User: How does this starting design sit on its target, a phage tail protein from Burkholderiales?

Target, possibly one domain of the protein: MAFNLTPTETFKETVTVNVKQANGGWKQDSYIGEFKRASEEERKALAALSDVDLVRDRLVGWSMKDDNKNDVPFTPENLDALCSFTAAVRETAVTFWQANLGAKQKN

Starting minibinder, 94 residues: SFTDEFESPEQARNYARREAMFIAFEYAERGSEAAQELYEALVEADVSDPDEIARVAEGLVEELERRDGEIDRELAEEVGELADGYLEAVEEEQ

Expert: Every structure and binding outcome here comes from computation, with no experimental measurement behind it.

The binder leans mainly on its first helix. There, Asn14 and Tyr15 cover the target's Ala48 and its neighbours, Arg18 and Glu19 form salt bridges with the target's Asp51 and Arg43, and Phe22 and Phe25 reach the stretch from target Trp97 to Ala103. From the preceding loop, Glu5 and Phe6 meet target Lys44. On the second helix, Tyr39 hydrogen-bonds to target Gln98.

User: What does the replacement Phe22→Met do in the binder?

Expert: It is predicted to improve binding, and this variant becomes the current lead. Both side chains rest against the target's Arg43, Trp97 and Leu101, so the contacts alone don't explain the gain. Flexible methionine may fit among them more comfortably than a rigid ring.

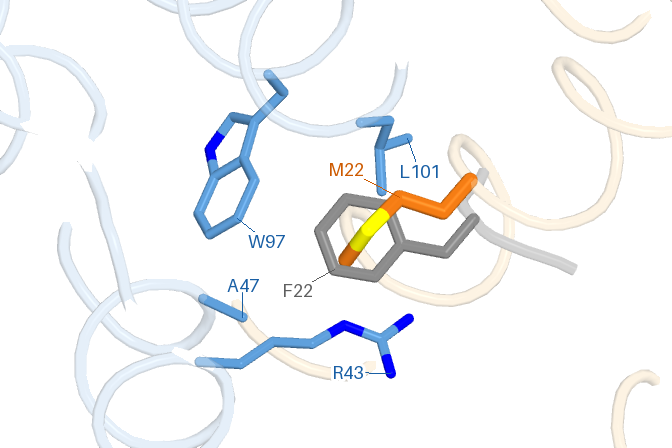
Phe22→Met beside target Arg43, Ala47, Trp97 and Leu101, with the old side chain gray, the new one orange and target residues blue. These views use one predicted model apiece and draw its polar contacts as dashes; the text counts only contacts that most of the models share.

User: What about Glu44→Tyr together with Asp51→Glu?

Expert: The pair is predicted to improve binding, so both carry forward. On the second helix, the binder's Glu44 only grazes target Arg90, whereas tyrosine lies against it and hydrogen-bonds to target Glu91. Binder position 51, on the third helix, makes no lasting contact either way. Tyrosine is the likelier contributor, but this step cannot separate them.

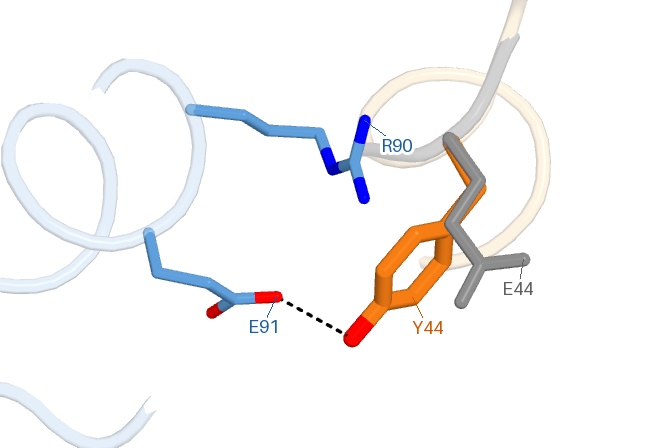
Glu44→Tyr with target Arg90 and Glu91.

User: How does Met22→Val fare?

Expert: It is predicted to impair binding severely. Methionine lies against target Trp97 and Leu101, while the valine variant yields no reliable bound arrangement. A short, branched side chain may fill this space poorly, and it also favors a helix less. Methionine stays.

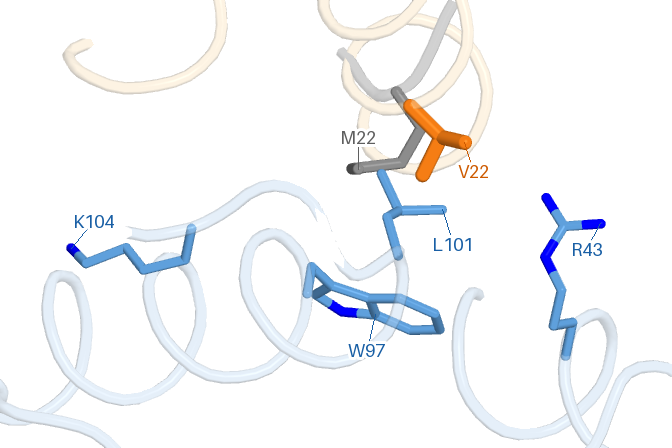
Met22→Val near target Arg43, Trp97, Leu101 and Lys104.

User: And Tyr15→Asp combined with Tyr39→His?

Expert: Together they are predicted to impair binding greatly, and both are dropped. Tyr15 covers the target's Lys44, Ala47 and Ala48, with a backbone hydrogen bond to Ala47, and Tyr39 bonds to target Gln98. The variant cannot be placed with confidence. Losing either tyrosine could be responsible.

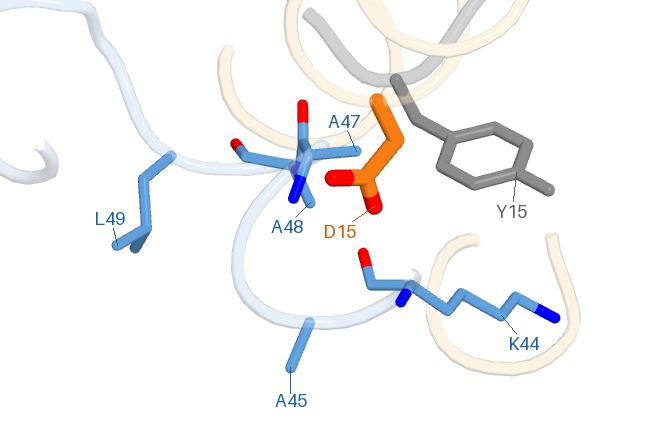
Tyr15→Asp, overlaid on the earlier design's pose, near target Lys44, Ala45, Ala47, Ala48 and Leu49.

User: What happens with Glu26→Phe and Glu78→Asp?

Expert: This step is predicted to impair binding, leaving the current lead unchanged. Glu26, on the first helix, touches target Lys106, but phenylalanine finds no stable partner. Position 78, on the fourth helix, has none before or after. Suspicion falls on position 26, though the replacements come together.

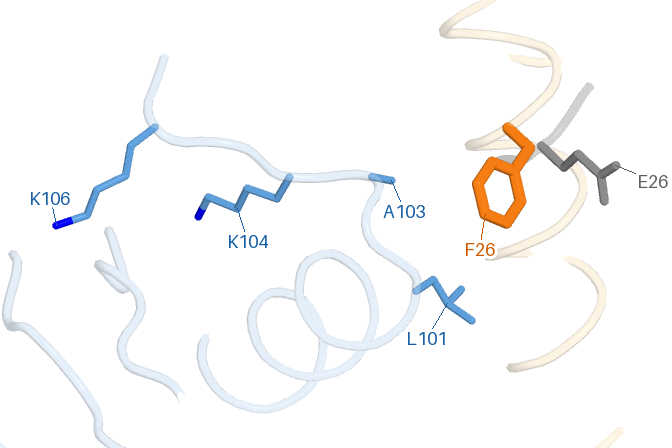
Glu26→Phe near target Leu101, Ala103, Lys104 and Lys106.

User: What about Glu26→Thr on its own?

Expert: This too is predicted to impair binding, so glutamate remains. Threonine also gives up the contact with target Lys106, now with no second replacement involved. Both results suggest that a long, acidic side chain suits this lysine-bearing end of the target.

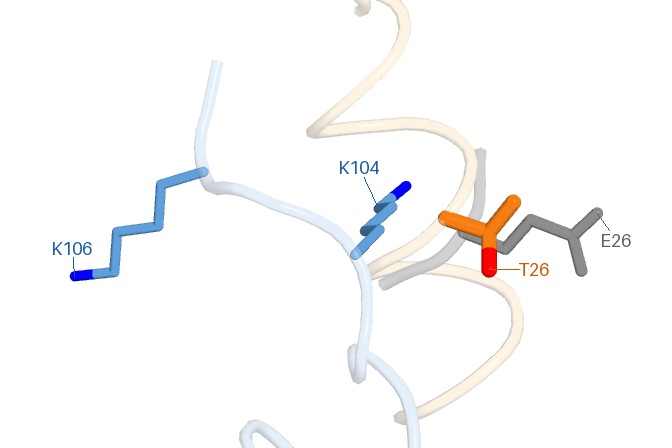
Glu26→Thr near target Lys104 and Lys106.

User: How do Phe6→Leu and Glu29→Phe work out?

Expert: They are predicted to impair binding sharply, and neither is kept. Phe6 rests on target Lys44 and Ala48, while Glu29, on the first helix, has no consistent contact. No dependable complex emerges for the variant. The loop may need its ring, or the new phenylalanine may interfere.

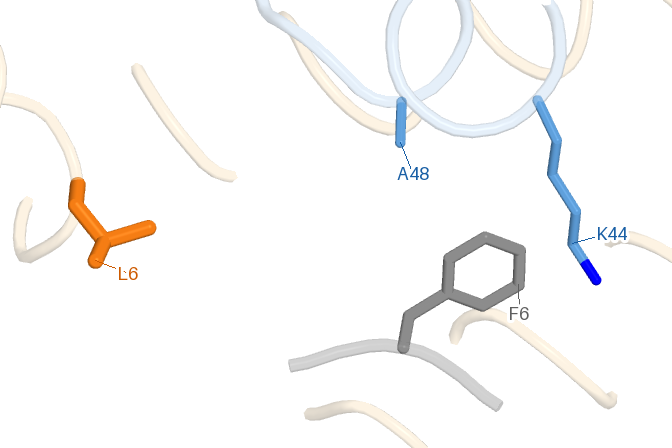
Phe6→Leu, overlaid on the earlier design's pose, near target Lys44 and Ala48.

User: What does Arg18→Asn do?

Expert: It is predicted to improve binding and gives the new current lead. Arginine touches target Ala47 and Trp97 and pairs with target Asp51. Asparagine keeps only Ala47, but adds a hydrogen bond to its backbone, so a compact polar group appears to fit better despite the lost salt bridge.

Contacts around target Arg90 shift too: the binder's Val43 gains a backbone hydrogen bond to it, Tyr44 stops resting on it, and the like-charged Arg17 comes close.

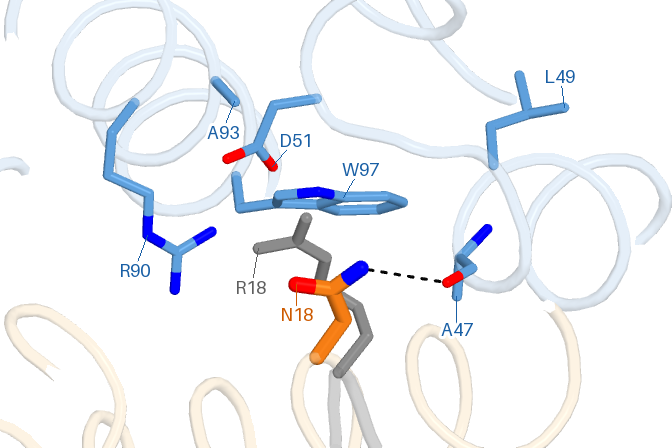
Arg18→Asn among target Ala47, Leu49, Asp51, Arg90, Ala93 and Trp97.

User: How about Met22→Gln?

Expert: Glutamine is predicted to impair binding and is not retained. It still touches target Trp97 and Leu101, and hydrogen-bonds to target Arg43 where methionine simply leans on it. That bond probably fails to repay the cost of putting a polar amide against nonpolar neighbours.

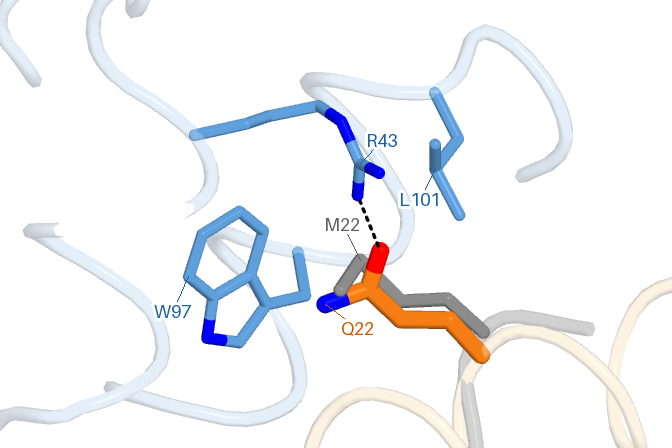
Met22→Gln with target Arg43, Trp97 and Leu101.

User: What comes of Val43→Ile in the binder?

Expert: The replacement is predicted to impair binding, so valine stays. Both residues, on the second helix, touch target Val94 and make a backbone hydrogen bond to target Arg90. These unchanged contacts offer no explanation, though the extra carbon might crowd the site.

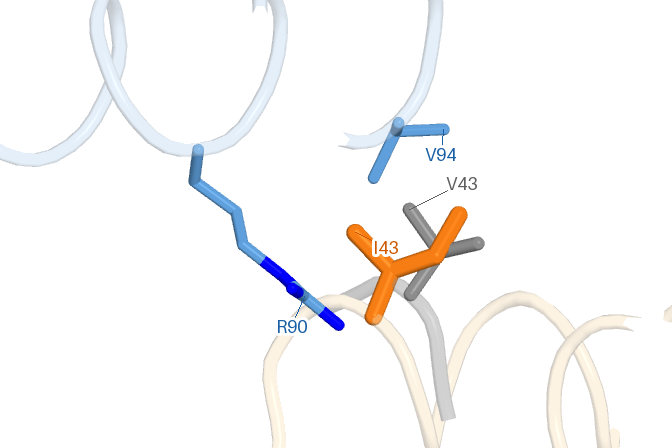
Val43→Ile with target Arg90 and Val94.

User: And Asn18→Met?

Expert: Here the change is predicted to impair binding, and the current lead keeps asparagine. Methionine touches target Ala47 and reaches Trp97, but loses the hydrogen bond to the Ala47 backbone. That bond seems worth more than the added nonpolar contact.

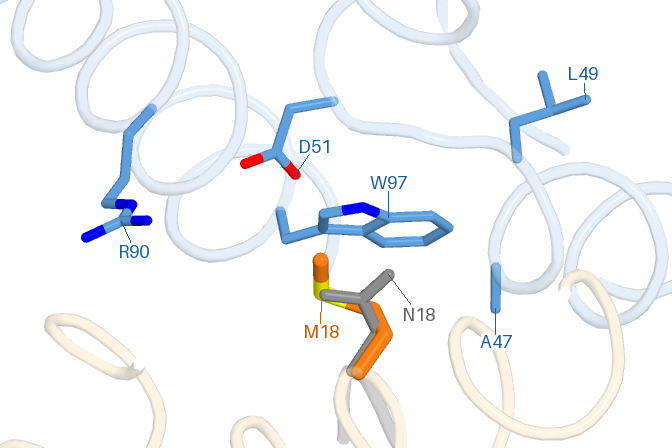
Asn18→Met among target Ala47, Leu49, Asp51, Arg90 and Trp97.

User: What is the effect of Val43→Glu?

Expert: It is predicted to impair binding and is set aside. Glutamate preserves the backbone bond to target Arg90 and the contact with Val94, but brings a negative charge near target Glu91. Repulsion plausibly contributes, although neutral isoleucine also loses to valine, so size may matter as well.

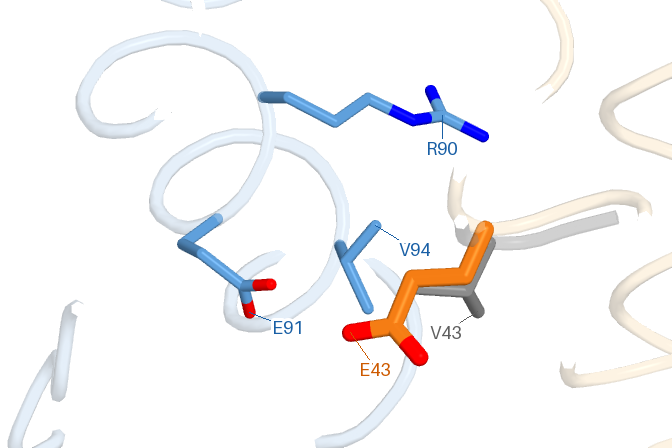
Val43→Glu with target Arg90, Glu91 and Val94.

User: What about Asn14→Ala alongside Phe25→Leu?

Expert: The combination is predicted to impair binding heavily, so neither carries forward. Alanine still touches target Ala48, but lacks asparagine's hydrogen bond to that backbone and its contact with Leu49. Leucine keeps phenylalanine's target partners, Gln98 and Ala103. Elsewhere, the binder's Glu29 gains contact with Ala103, and Phe6 loses target Lys44. The missing hydrogen bond is a plausible cause, but neither replacement is tested alone.

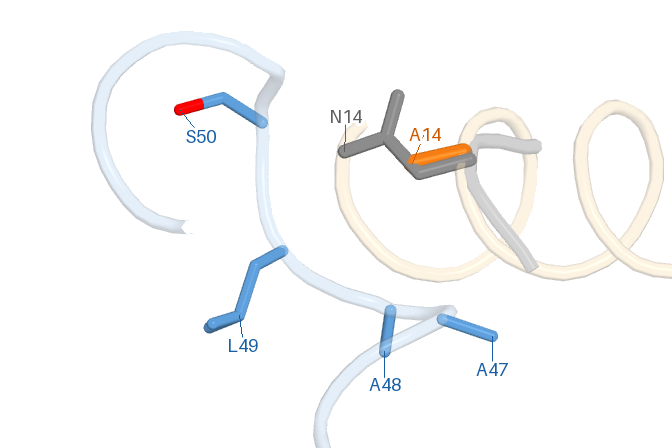
Asn14→Ala near target Ala47, Ala48, Leu49 and Ser50.

User: How does Tyr15→Glu do?

Expert: By itself, it is predicted to impair binding drastically, and tyrosine stays. In place of tyrosine's contacts with target Lys44, Ala47 and Ala48, there is no trustworthy docked structure. As with the earlier aspartate variant, an acid seems a poor substitute for a broad ring over two alanines, even with a lysine nearby.

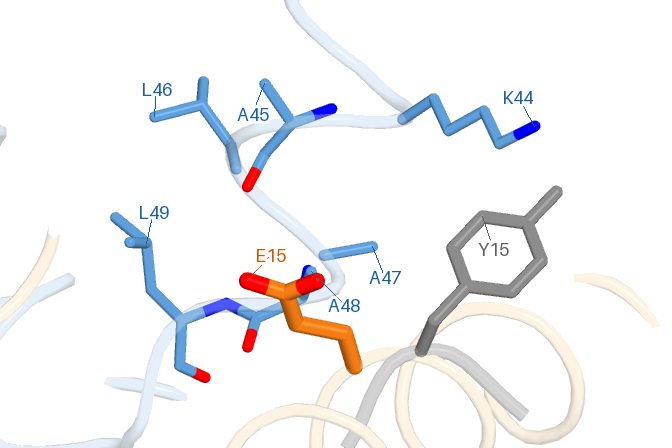
Tyr15→Glu, overlaid on the earlier design's pose, near target Lys44, Ala45, Leu46, Ala47, Ala48 and Leu49.

User: And Tyr44→Arg?

Expert: Arginine is predicted to impair binding, so the current lead stands. Tyrosine now only brushes target Glu91, and arginine holds no contact at all despite its complementary charge. The target's nearby Arg90 may discourage another positive side chain, though such sparse contacts leave the cause uncertain.

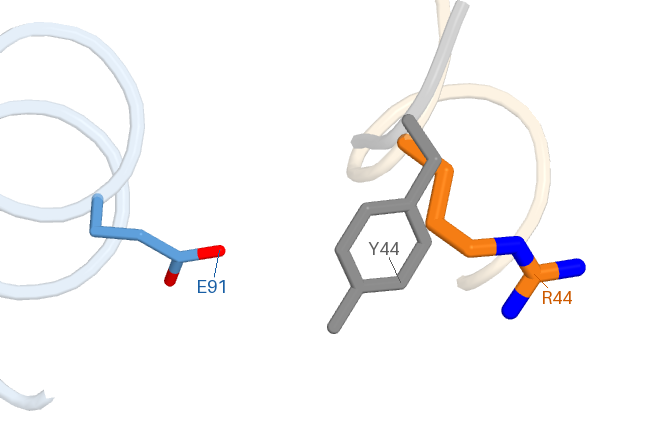
Tyr44→Arg near target Glu91.

User: What does Pro50→Ala do?

Expert: This replacement is predicted to improve binding and joins the current lead. Neither residue, on the binder's third helix, is in steady contact with the target, so the effect is presumably indirect. The binder's Tyr44 settles against target Arg90 again, and Arg17 no longer sits close to that like charge, although Val43 loses its backbone bond there. Removing a rigid proline may let the helices adjust.

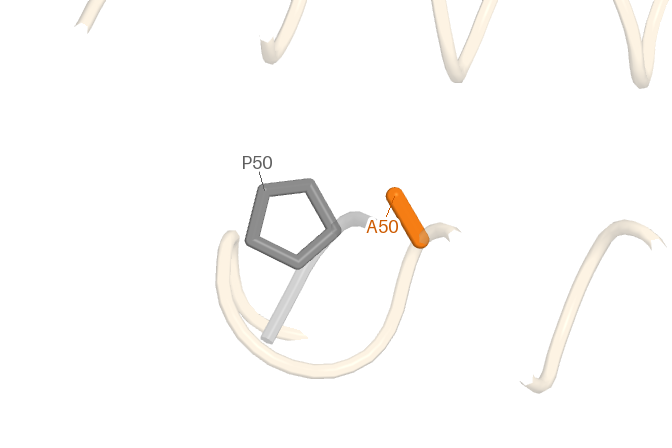
Pro50→Ala, with the old binder overlaid on the new pose and no target residue near enough to draw.

User: How does Met22→Val behave in this background?

Expert: Again it is predicted to impair binding, though less severely, and methionine remains. Valine touches target Trp97 and Leu101, where methionine now touches only Trp97. However, the binder's Arg17 loses a salt bridge to target Asp51 and approaches target Arg90. Val43 and Tyr44 stop resting on Arg90, though Val43 regains its backbone bond. The shorter side chain may shift how the whole binder sits.

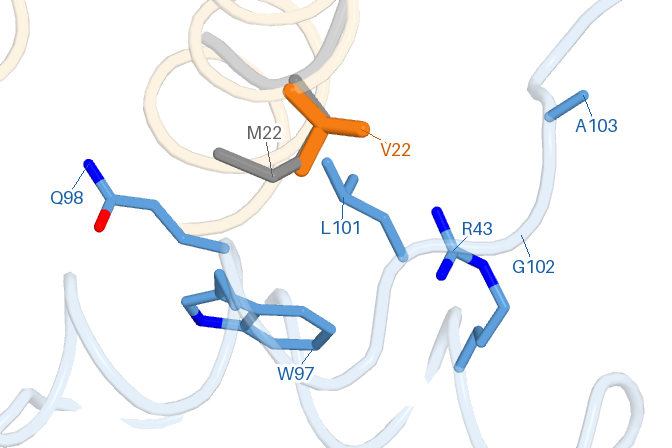
Met22→Val near target Arg43, Trp97, Gln98, Leu101, Gly102 and Ala103.

User: What about Asn18→Leu?

Expert: Leucine is predicted to impair binding by a wide margin and is discarded. Like methionine, it touches target Ala47 and Trp97 but cannot make asparagine's hydrogen bond to the Ala47 backbone. The binder's Met21 also loses contact with Trp97, and Arg17 nears target Arg90. Branched bulk here may displace useful neighbours.

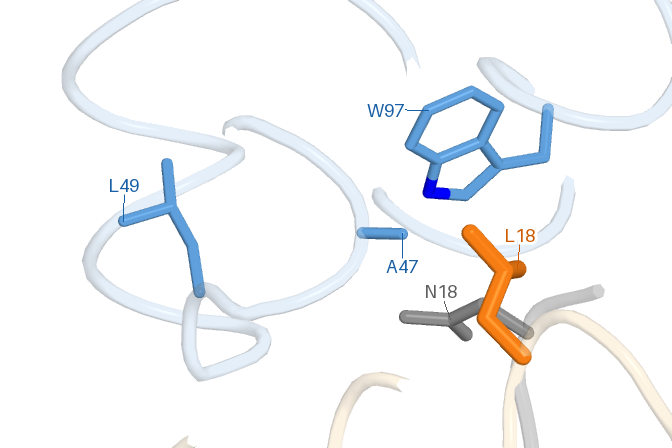
Asn18→Leu with target Ala47, Leu49 and Trp97.

User: Which design is best overall?

Expert: The current lead, carrying Arg18→Asn, Phe22→Met, Glu44→Tyr, Pro50→Ala and Asp51→Glu. Together these are predicted to improve binding greatly over the start, and the interface is modelled with confidence.

Final sequence: SFTDEFESPEQARNYARNEAMMIAFEYAERGSEAAQELYEALVYADVSDAEEIARVAEGLVEELERRDGEIDRELAEEVGELADGYLEAVEEEQ

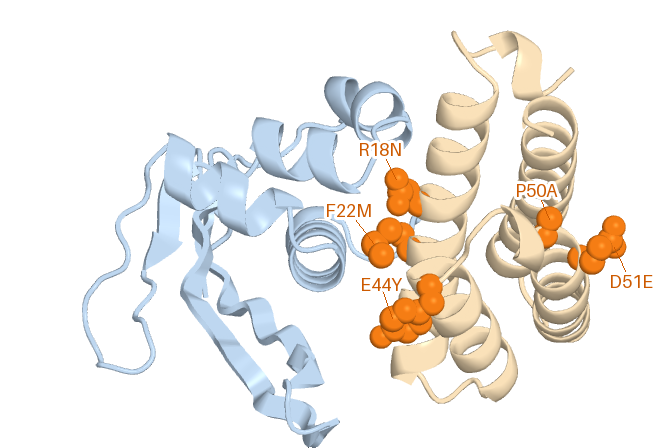
The whole final complex, with the target pale blue, the binder pale orange and side chains that differ from the start as orange spheres.

User: So what does this target want from a binder?

Expert: The predictions favor a first helix that combines backbone recognition with nonpolar contact. The binder's Asn14 and Asn18 hydrogen-bond to the backbone of target Ala48 and Ala47, while aromatic Tyr15 and Phe6 cover the patch around target Lys44 and Ala48. The evidence is firmer for positions 15 and 18, since 6 and 14 change only in pairs.

Against target Trp97, flexible, nonpolar methionine is favored at 22, with Met21 alongside. Binder Glu5, Arg17 and Glu19 complement target Lys44, Asp51 and Arg43, while Phe25 and Tyr39 meet target Gln98. On the second helix, small Val43 and aromatic Tyr44 suit the surface around target Arg90 and Val94. Glutamate is preferred at 26, although its contact is absent from the final model, and alanine does better than proline at 50, away from the interface.

The predictions argue against acids at binder position 15, long or bulky side chains at 18, short branched or polar ones at 22, larger or acidic ones at 43, and arginine at 44.